The target is acyl carrier protein.

Target sequence: MDAITTQQPLSNEQIFNLLKTFITEVIGEEFVEDLDISRESSFTRDLEMDSIEIVSFSEKVKSHFGEHIDFTGWLSGMDLDQLINLKLDDIIKYIESCQSSK

Starting binder sequence: SSVAMDEALVRGLFEALADVLAELERAVAEARVSGETRREARELLAEFRRKLAQLREVVEGFAGPASYERGLKLAIELIHIIRRIRKKLQ

Folding the sequences together gives this model.
Amino acid sequence: MDAITTQQPLSNEQIFNLLKTFITEVIGEEFVEDLDISRESSFTRDLEMDSIEIVSFSEKVKSHFGEHIDFTGWLSGMDLDQLINLKLDDIIKYIESCQSSK
Amino acid sequence: SSVAMDEALVRGLFEALADVLAELERAVAEARVSGETRREARELLAEFRRKLAQLREVVEGFAGPASYERGLKLAIELIHIIRRIRKKLQ
């Protein structure tokens, strides 16, 4: 079953795997092979993604989860420290919270 | 999101990537690498310029969801080229 197309809430693990796919698409499979992408991975420090890459990733998230998830608004509310320290788990928890409030 | 917001996003990506081109040209010219490595990096720069021109065309003729999808795809391809060039210059 393709959980994405049924609009049922995705599990934590399903969201994690989907976000890993988006990261891989943005930075390239050849640059992901040696990365240990985990829920604790920092976008800037561990994945070494720049602003262009992070924006491209956020657009994949927005395109997938739709406009009822205000991902861009959520990111724009962060100060520089929060953005620098942003981890994959933060995104997963945000998406989970948006699914439960629906 | 609206067509106007999608166009603004793709235009922003284009503008940021165009700024990166100048940085990459300087990095390739100044890097302490073999002549062969510099030649390979210059070939990647040529590919970057061609795809950046395609992205410019998408921005200039922006017409809706297909333009957005093509623009994002081109931006990601340009990102991959940036990473390849930077790896060669390490």

Every structure and binding outcome described here comes from prediction, and nothing has been measured.

What happens when the binder's serine 2, in a loop, is mutated to arginine?

Result: The mutation is expected to hurt, so the starting design remains the parent, the best design so far on which each step builds. Ser2 has no lasting contact with the target, yet the variant cannot be placed reliably. The contacts do not explain this.

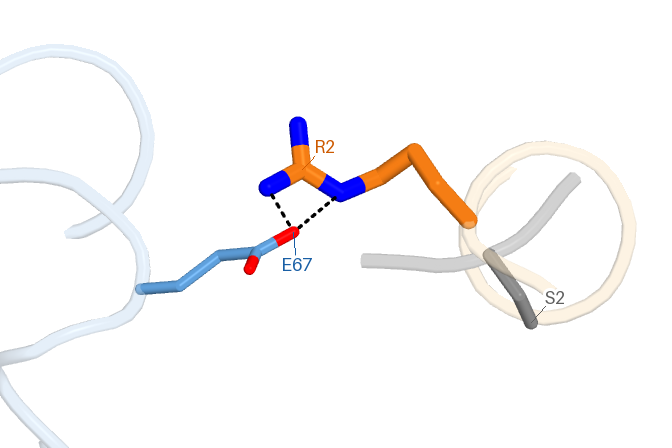
Serine 2 to arginine is shown with target Glu67, with the old side chain in gray, the new one in orange and target residues in blue. Each close-up shows one of several predicted models, with close polar atoms joined by dashes; only those that persist from model to model count as bonds in the text.

How does the binder fare with arginine 83 to lysine, in helix 3?

Result: This is expected to hurt. Arg83 rests against target Ile27 and Phe31, hydrogen-bonds to the Glu48 backbone and forms a salt bridge with Glu53. With lysine, the binding mode is uncertain. Since the charge is preserved, arginine's reach and broad guanidinium group probably matter.

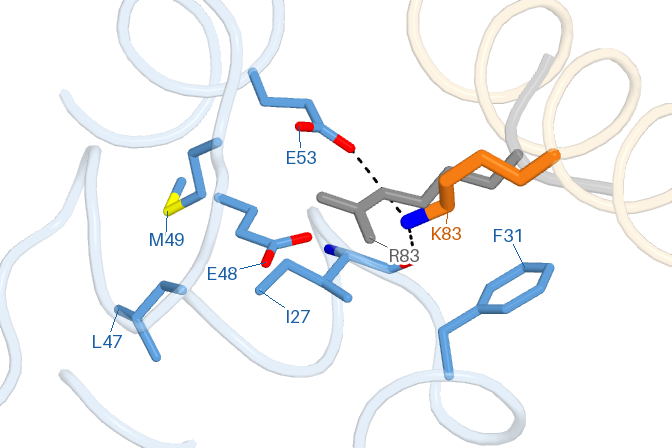
Arginine 83 to lysine, with target Ile27, Phe31, Glu48 and Glu53.

What does leucine 72 to valine do in the binder's helix 3?

Result: Valine is expected to hurt. Leu72 lies against target Ser56, whereas the variant has no dependable placement. A shorter side chain that branches near the backbone may reach less well and suit the helix less.

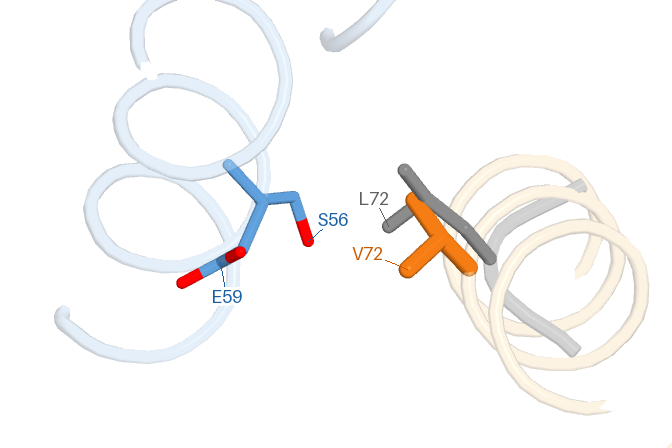
Leucine 72 to valine, with target Ser56 and Glu59.

What follows from arginine 84 to aspartate in the same helix?

Result: The charge reversal is expected to hurt. Binder Arg84 pairs with target Glu30 and leans on Phe31. Aspartate leaves the complex poorly defined, plausibly because it replaces attraction to Glu30 with repulsion.

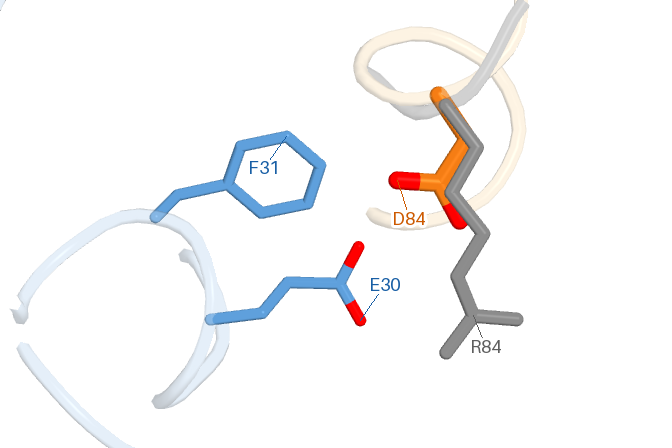
Arginine 84 to aspartate, overlaid on the parent's pose, with target Glu30 and Phe31.

How does histidine 80 to lysine, also in helix 3, affect the binder?

Result: It is expected to hurt. His80 hydrogen-bonds to the target backbone at Glu25, Val26 and Gly28 and nestles against Ile27 and Gly28, where a helix gives way to a loop. No clear arrangement emerges with lysine, whose flexible chain probably cannot reproduce the ring's fit.

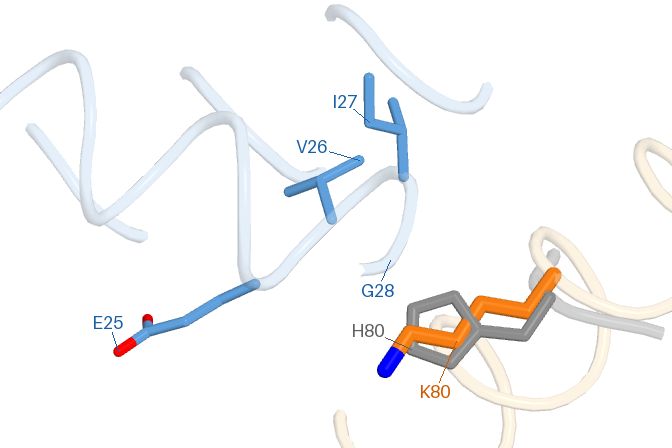
Histidine 80 to lysine, with target Glu25, Val26, Ile27 and Gly28.

What about alanine 16 to tryptophan, in the binder's helix 1?

Result: This step is expected to hurt. The methyl group of Ala16 meets target Ile52. With tryptophan the binder's position is uncertain, perhaps because the bulky ring has too little room.

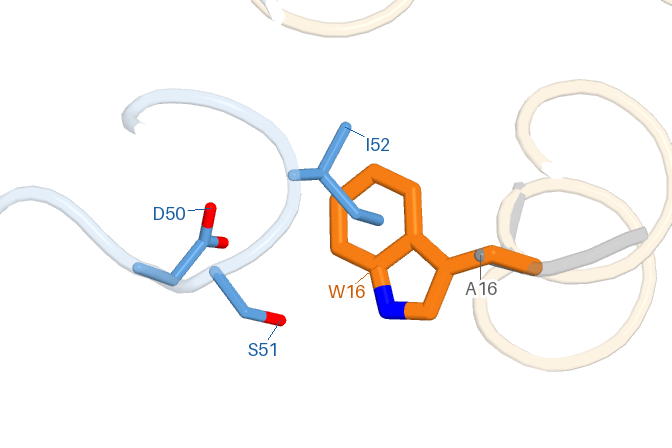
Alanine 16 to tryptophan, overlaid on the parent's pose, with target Asp50, Ser51 and Ile52.

What is the effect of leucine 72 to methionine, in the binder's helix 3?

Result: Methionine is expected to help, and this variant becomes the parent. Where leucine sits against target Ser56, Met72 only grazes Ser56 and Glu59. A long, flexible chain may adapt to this surface better than leucine or valine, though such light contacts hardly explain the gain.

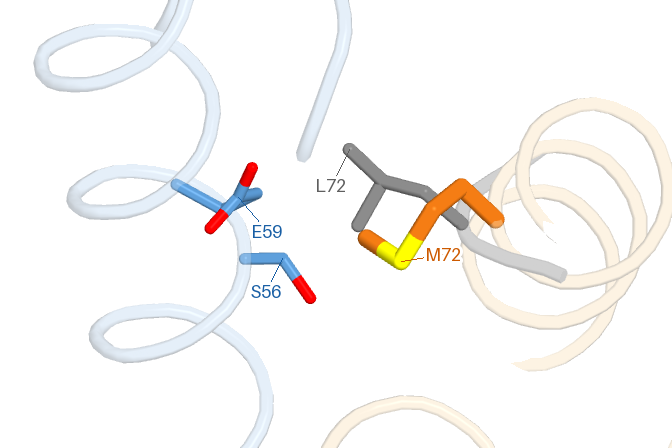
Leucine 72 to methionine, with target Ser56 and Glu59.

How does the new parent respond to isoleucine 76 to valine, in helix 3?

Result: The mutation is expected to hurt badly. Ile76 makes a hydrophobic contact with target Val26, and the variant cannot be positioned with confidence. Losing even a methyl group may loosen a close fit.

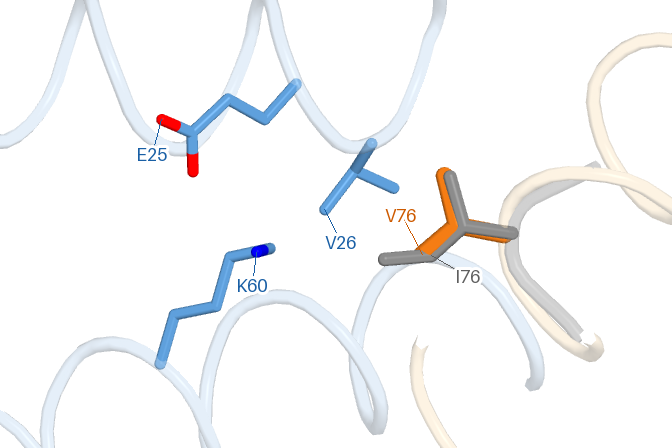
Isoleucine 76 to valine, with target Glu25, Val26 and Lys60.

What happens with arginine 83 to threonine in the binder?

Result: Threonine is expected to hurt. In this parent, Arg83 engages target Ile27, Phe31, Glu53 and the backbone of Leu47 and Glu48. The variant sits differently on the target, with Thr83 merely brushing target Ile84. Threonine is probably too short for the old network and lacks the charge to pair with Glu53.

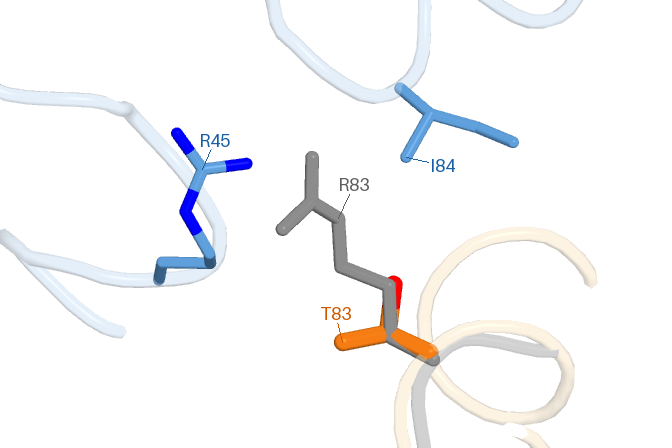
Arginine 83 to threonine, with the parent overlaid on the variant's pose beside target Arg45 and Ile84.

What does histidine 80 to leucine do to the binder?

Result: It is expected to hurt severely. Leucine's side chain cannot make the hydrogen bonds that His80 offers target Glu25, Val26 and Gly28, and no trustworthy complex emerges. Together with the lysine result, this suggests a need for a compact polar ring.

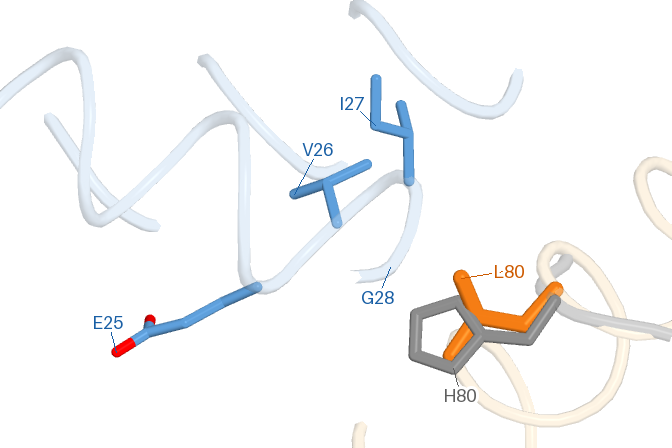
Histidine 80 to leucine, overlaid on the parent's pose, with target Glu25 through Gly28.

How does the binder fare with isoleucine 79 to histidine, in helix 3?

Result: This mutation is expected to help and is carried forward. Ile79 lies against target Val26, Ile52 and Glu53. His79 gives up Val26 but fits against Asp50, Ile52 and Glu53, hydrogen-bonding to both acids, while binder Ile76 gains contact with target Ser56. A polar ring seems better matched to this partly acidic patch.

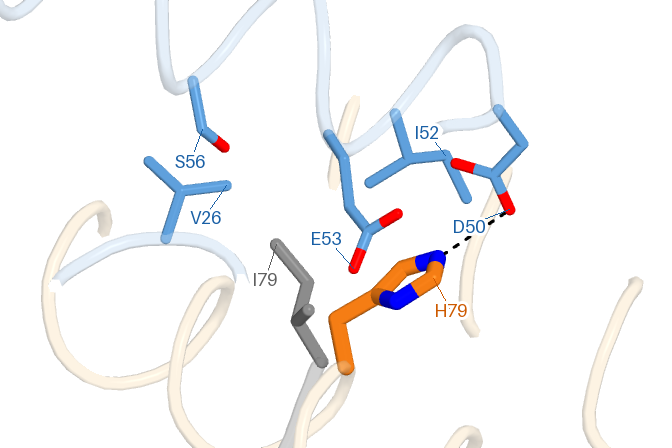
Isoleucine 79 to histidine, with target Val26, Asp50, Ile52, Glu53 and Ser56.

What follows from isoleucine 82 to lysine, a turn further along that binder helix?

Result: Lysine is expected to help, and it joins the parent. Ile82 has no consistent partner on the target, whereas Lys82 forms salt bridges with Asp50 and Glu53, the likely source of the gain. Binder His79 now releases Asp50 and hydrogen-bonds to target Ser56, which binder Ile76 no longer touches.

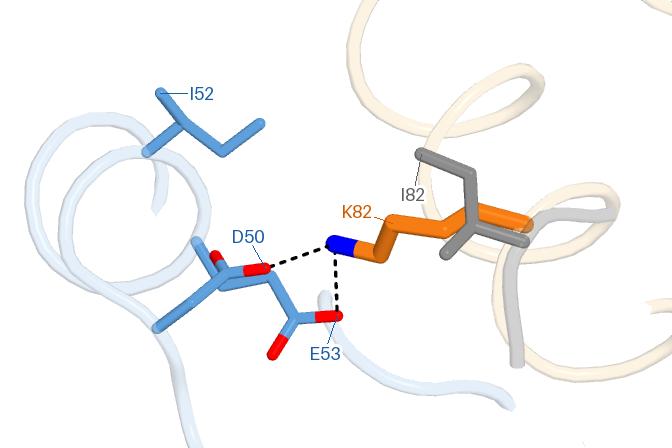
Isoleucine 82 to lysine, with target Asp50, Ile52 and Glu53.

What is the effect of leucine 13 to aspartate, in the binder's helix 1?

Result: Aspartate is expected to hurt greatly. Leu13 contacts target Val55, while Asp13 meets Ile52 instead. Binder Leu17 and His79 lose target Ile52, Met72 trades target Glu59 for Ile52, and Leu9 picks up Ile52 and Val55. Placing a charge against this hydrophobic patch is probably costly.

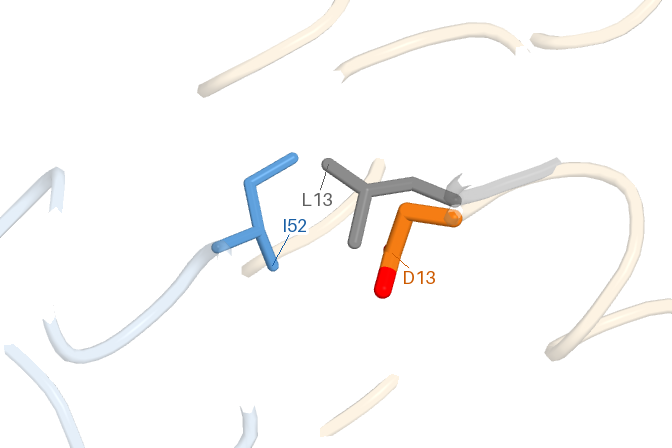
Leucine 13 to aspartate, with the parent overlaid on the variant's pose beside target Ile52.

What about alanine 16 to valine, in the same binder helix?

Result: This is expected to hurt considerably. Ala16 only skims target Ile52 in the current parent, and valine leaves the binding mode unresolved. As tryptophan also fares poorly, the position seems to need a small side chain.

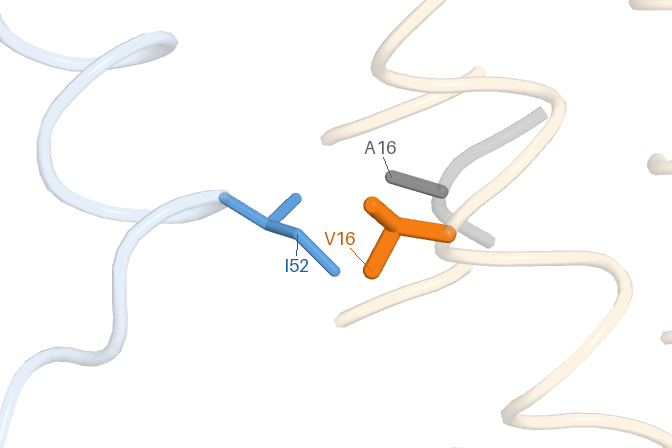
Alanine 16 to valine, with target Ile52.

How does leucine 9 to alanine, also in helix 1, affect the binder?

Result: The step is expected to be roughly neutral, and the parent keeps leucine. Both side chains touch target Glu59, and in the variant binder Tyr68 gains a hydrogen bond to target Ser63. Leucine's extra bulk appears dispensable here.

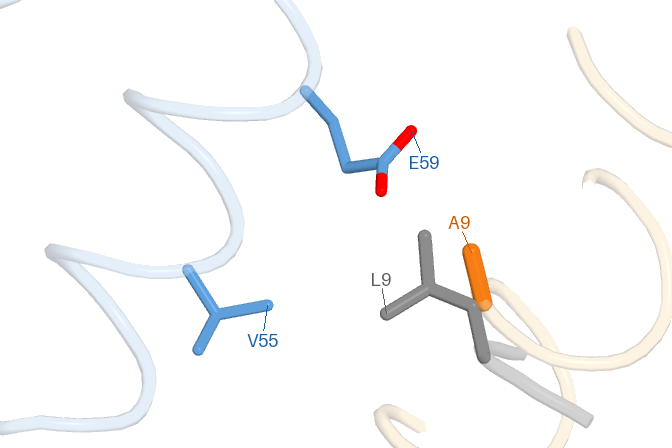
Leucine 9 to alanine, with target Val55 and Glu59.

What happens with lysine 82 to arginine in the binder?

Result: Arginine is expected to hurt sharply. Lys82 bridges target Asp50 and Glu53, but Arg82 pairs only with Asp50, and binder Arg86 loses its own salt bridge to that residue. The larger charged group may compete with its neighbor, so positive charge alone seems insufficient.

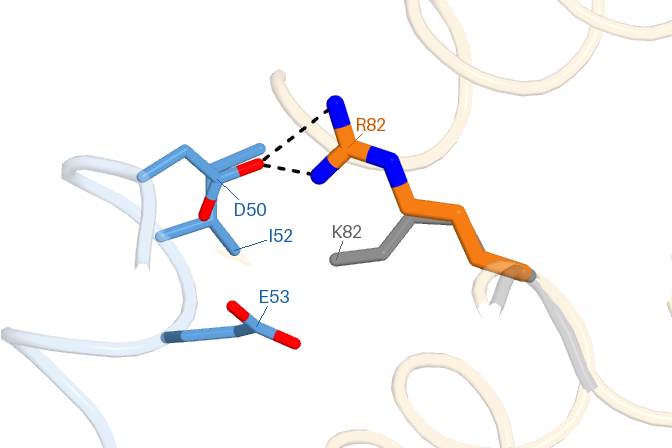
Lysine 82 to arginine, with target Asp50, Ile52 and Glu53.

What does isoleucine 76 to leucine do to the binder?

Result: The swap is expected to hurt a great deal. The parent holds Ile76 against target Val26, while the variant has no convincing placement. These side chains are equal in size and both hydrophobic, which points to the position of the branch as important.

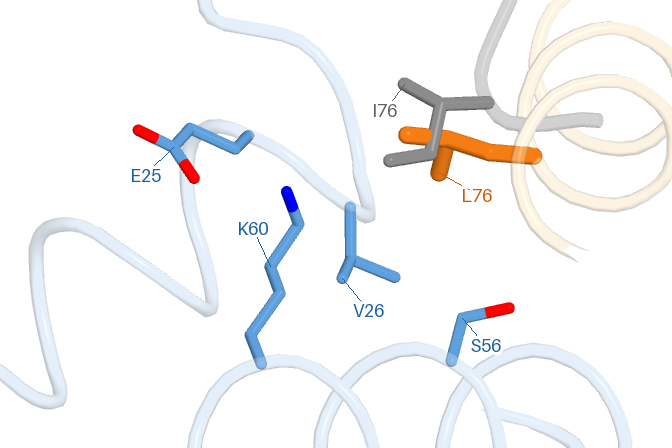
Isoleucine 76 to leucine, with target Glu25, Val26, Ser56 and Lys60.

How does the binder respond to arginine 83 to glutamate?

Result: Glutamate is expected to hurt severely. Arg83 ties together target Ile27, Phe31, Glu53 and the backbone of Leu47 and Glu48, whereas the variant's position is uncertain. An acid would likely repel Glu53 and cannot donate the same hydrogen bonds. Like lysine and threonine, it appears unable to fill all of arginine's roles.

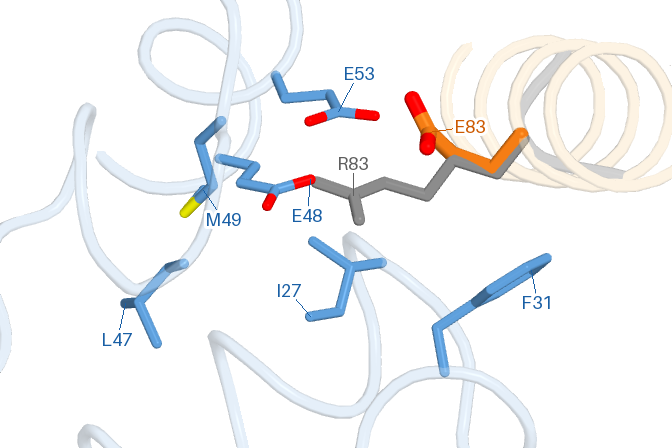
Arginine 83 to glutamate, overlaid on the parent's pose, with target Ile27, Phe31, Leu47, Glu48 and Glu53.

What is the effect of isoleucine 76 to serine in the binder?

Result: Serine is expected to hurt badly. Isoleucine's contact with target Val26 gives way to faint contacts with Glu25, Val26 and Lys60. A small polar group probably covers Val26 poorly, and the valine and leucine results suggest that shape matters as well.

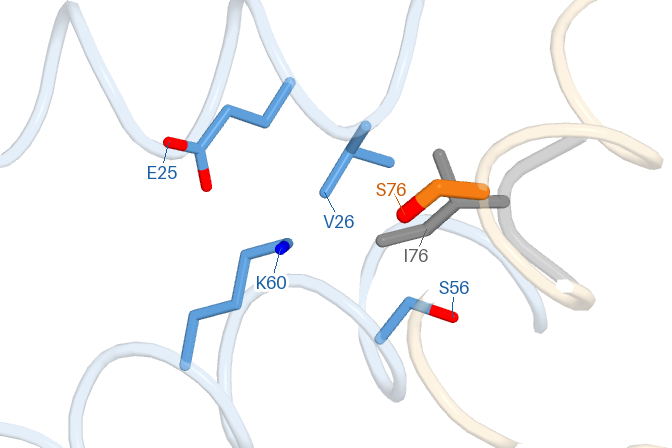
Isoleucine 76 to serine, with target Glu25, Val26, Ser56 and Lys60.

The best design overall combines leucine 72 to methionine, isoleucine 79 to histidine and isoleucine 82 to lysine. It is predicted to bind far better than the start, and its interface is modelled with confidence.

Final binder sequence: SSVAMDEALVRGLFEALADVLAELERAVAEARVSGETRREARELLAEFRRKLAQLREVVEGFAGPASYERGMKLAIELHHIKRRIRKKLQ

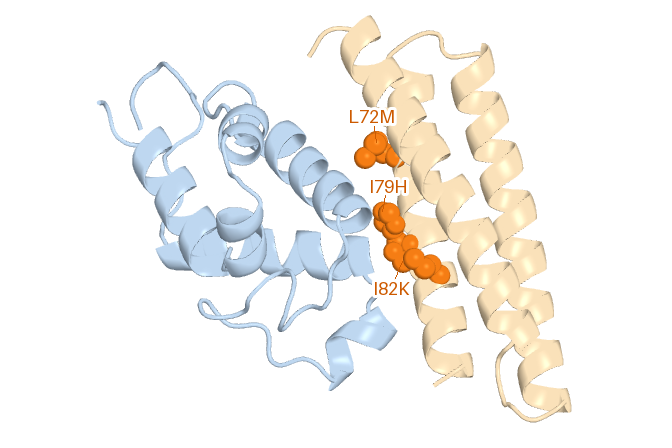
The final complex, with the target in pale blue, the binder in pale orange and side chains that differ from the start as orange spheres.

The predictions favor a binder whose helix 3 meets the target's acids with well-placed positive charges: Lys82 for Asp50 and Glu53, Arg83 for Glu53, Arg84 for Glu30 and Arg86 for Asp50. Binder Arg83 also grips the target backbone and, with Arg84 and Lys87, covers target Phe31. Histidines suit binder positions 79 and 80, where they combine close packing with hydrogen bonds, to target Ser56 and the backbone around Val26 respectively.

Among the binder's other residues, the predictions favor isoleucine at 76 against target Val26, and flexible methionine at 72 against target Glu59, which also accepts a hydrogen bond from Tyr68. In helix 1, hydrophobic Leu13 and Leu17 cover target Val55 and Ile52, position 16 does best kept small, and position 9 tolerates alanine.

They disfavor acids at binder positions 13, 83 and 84, added bulk at 16, valine at 72 and, for unclear reasons, arginine at 2. Even conservative swaps at 76, 82 and 83 are expected to hurt, so this target appears to select for side-chain shape as well as charge and hydrophobicity.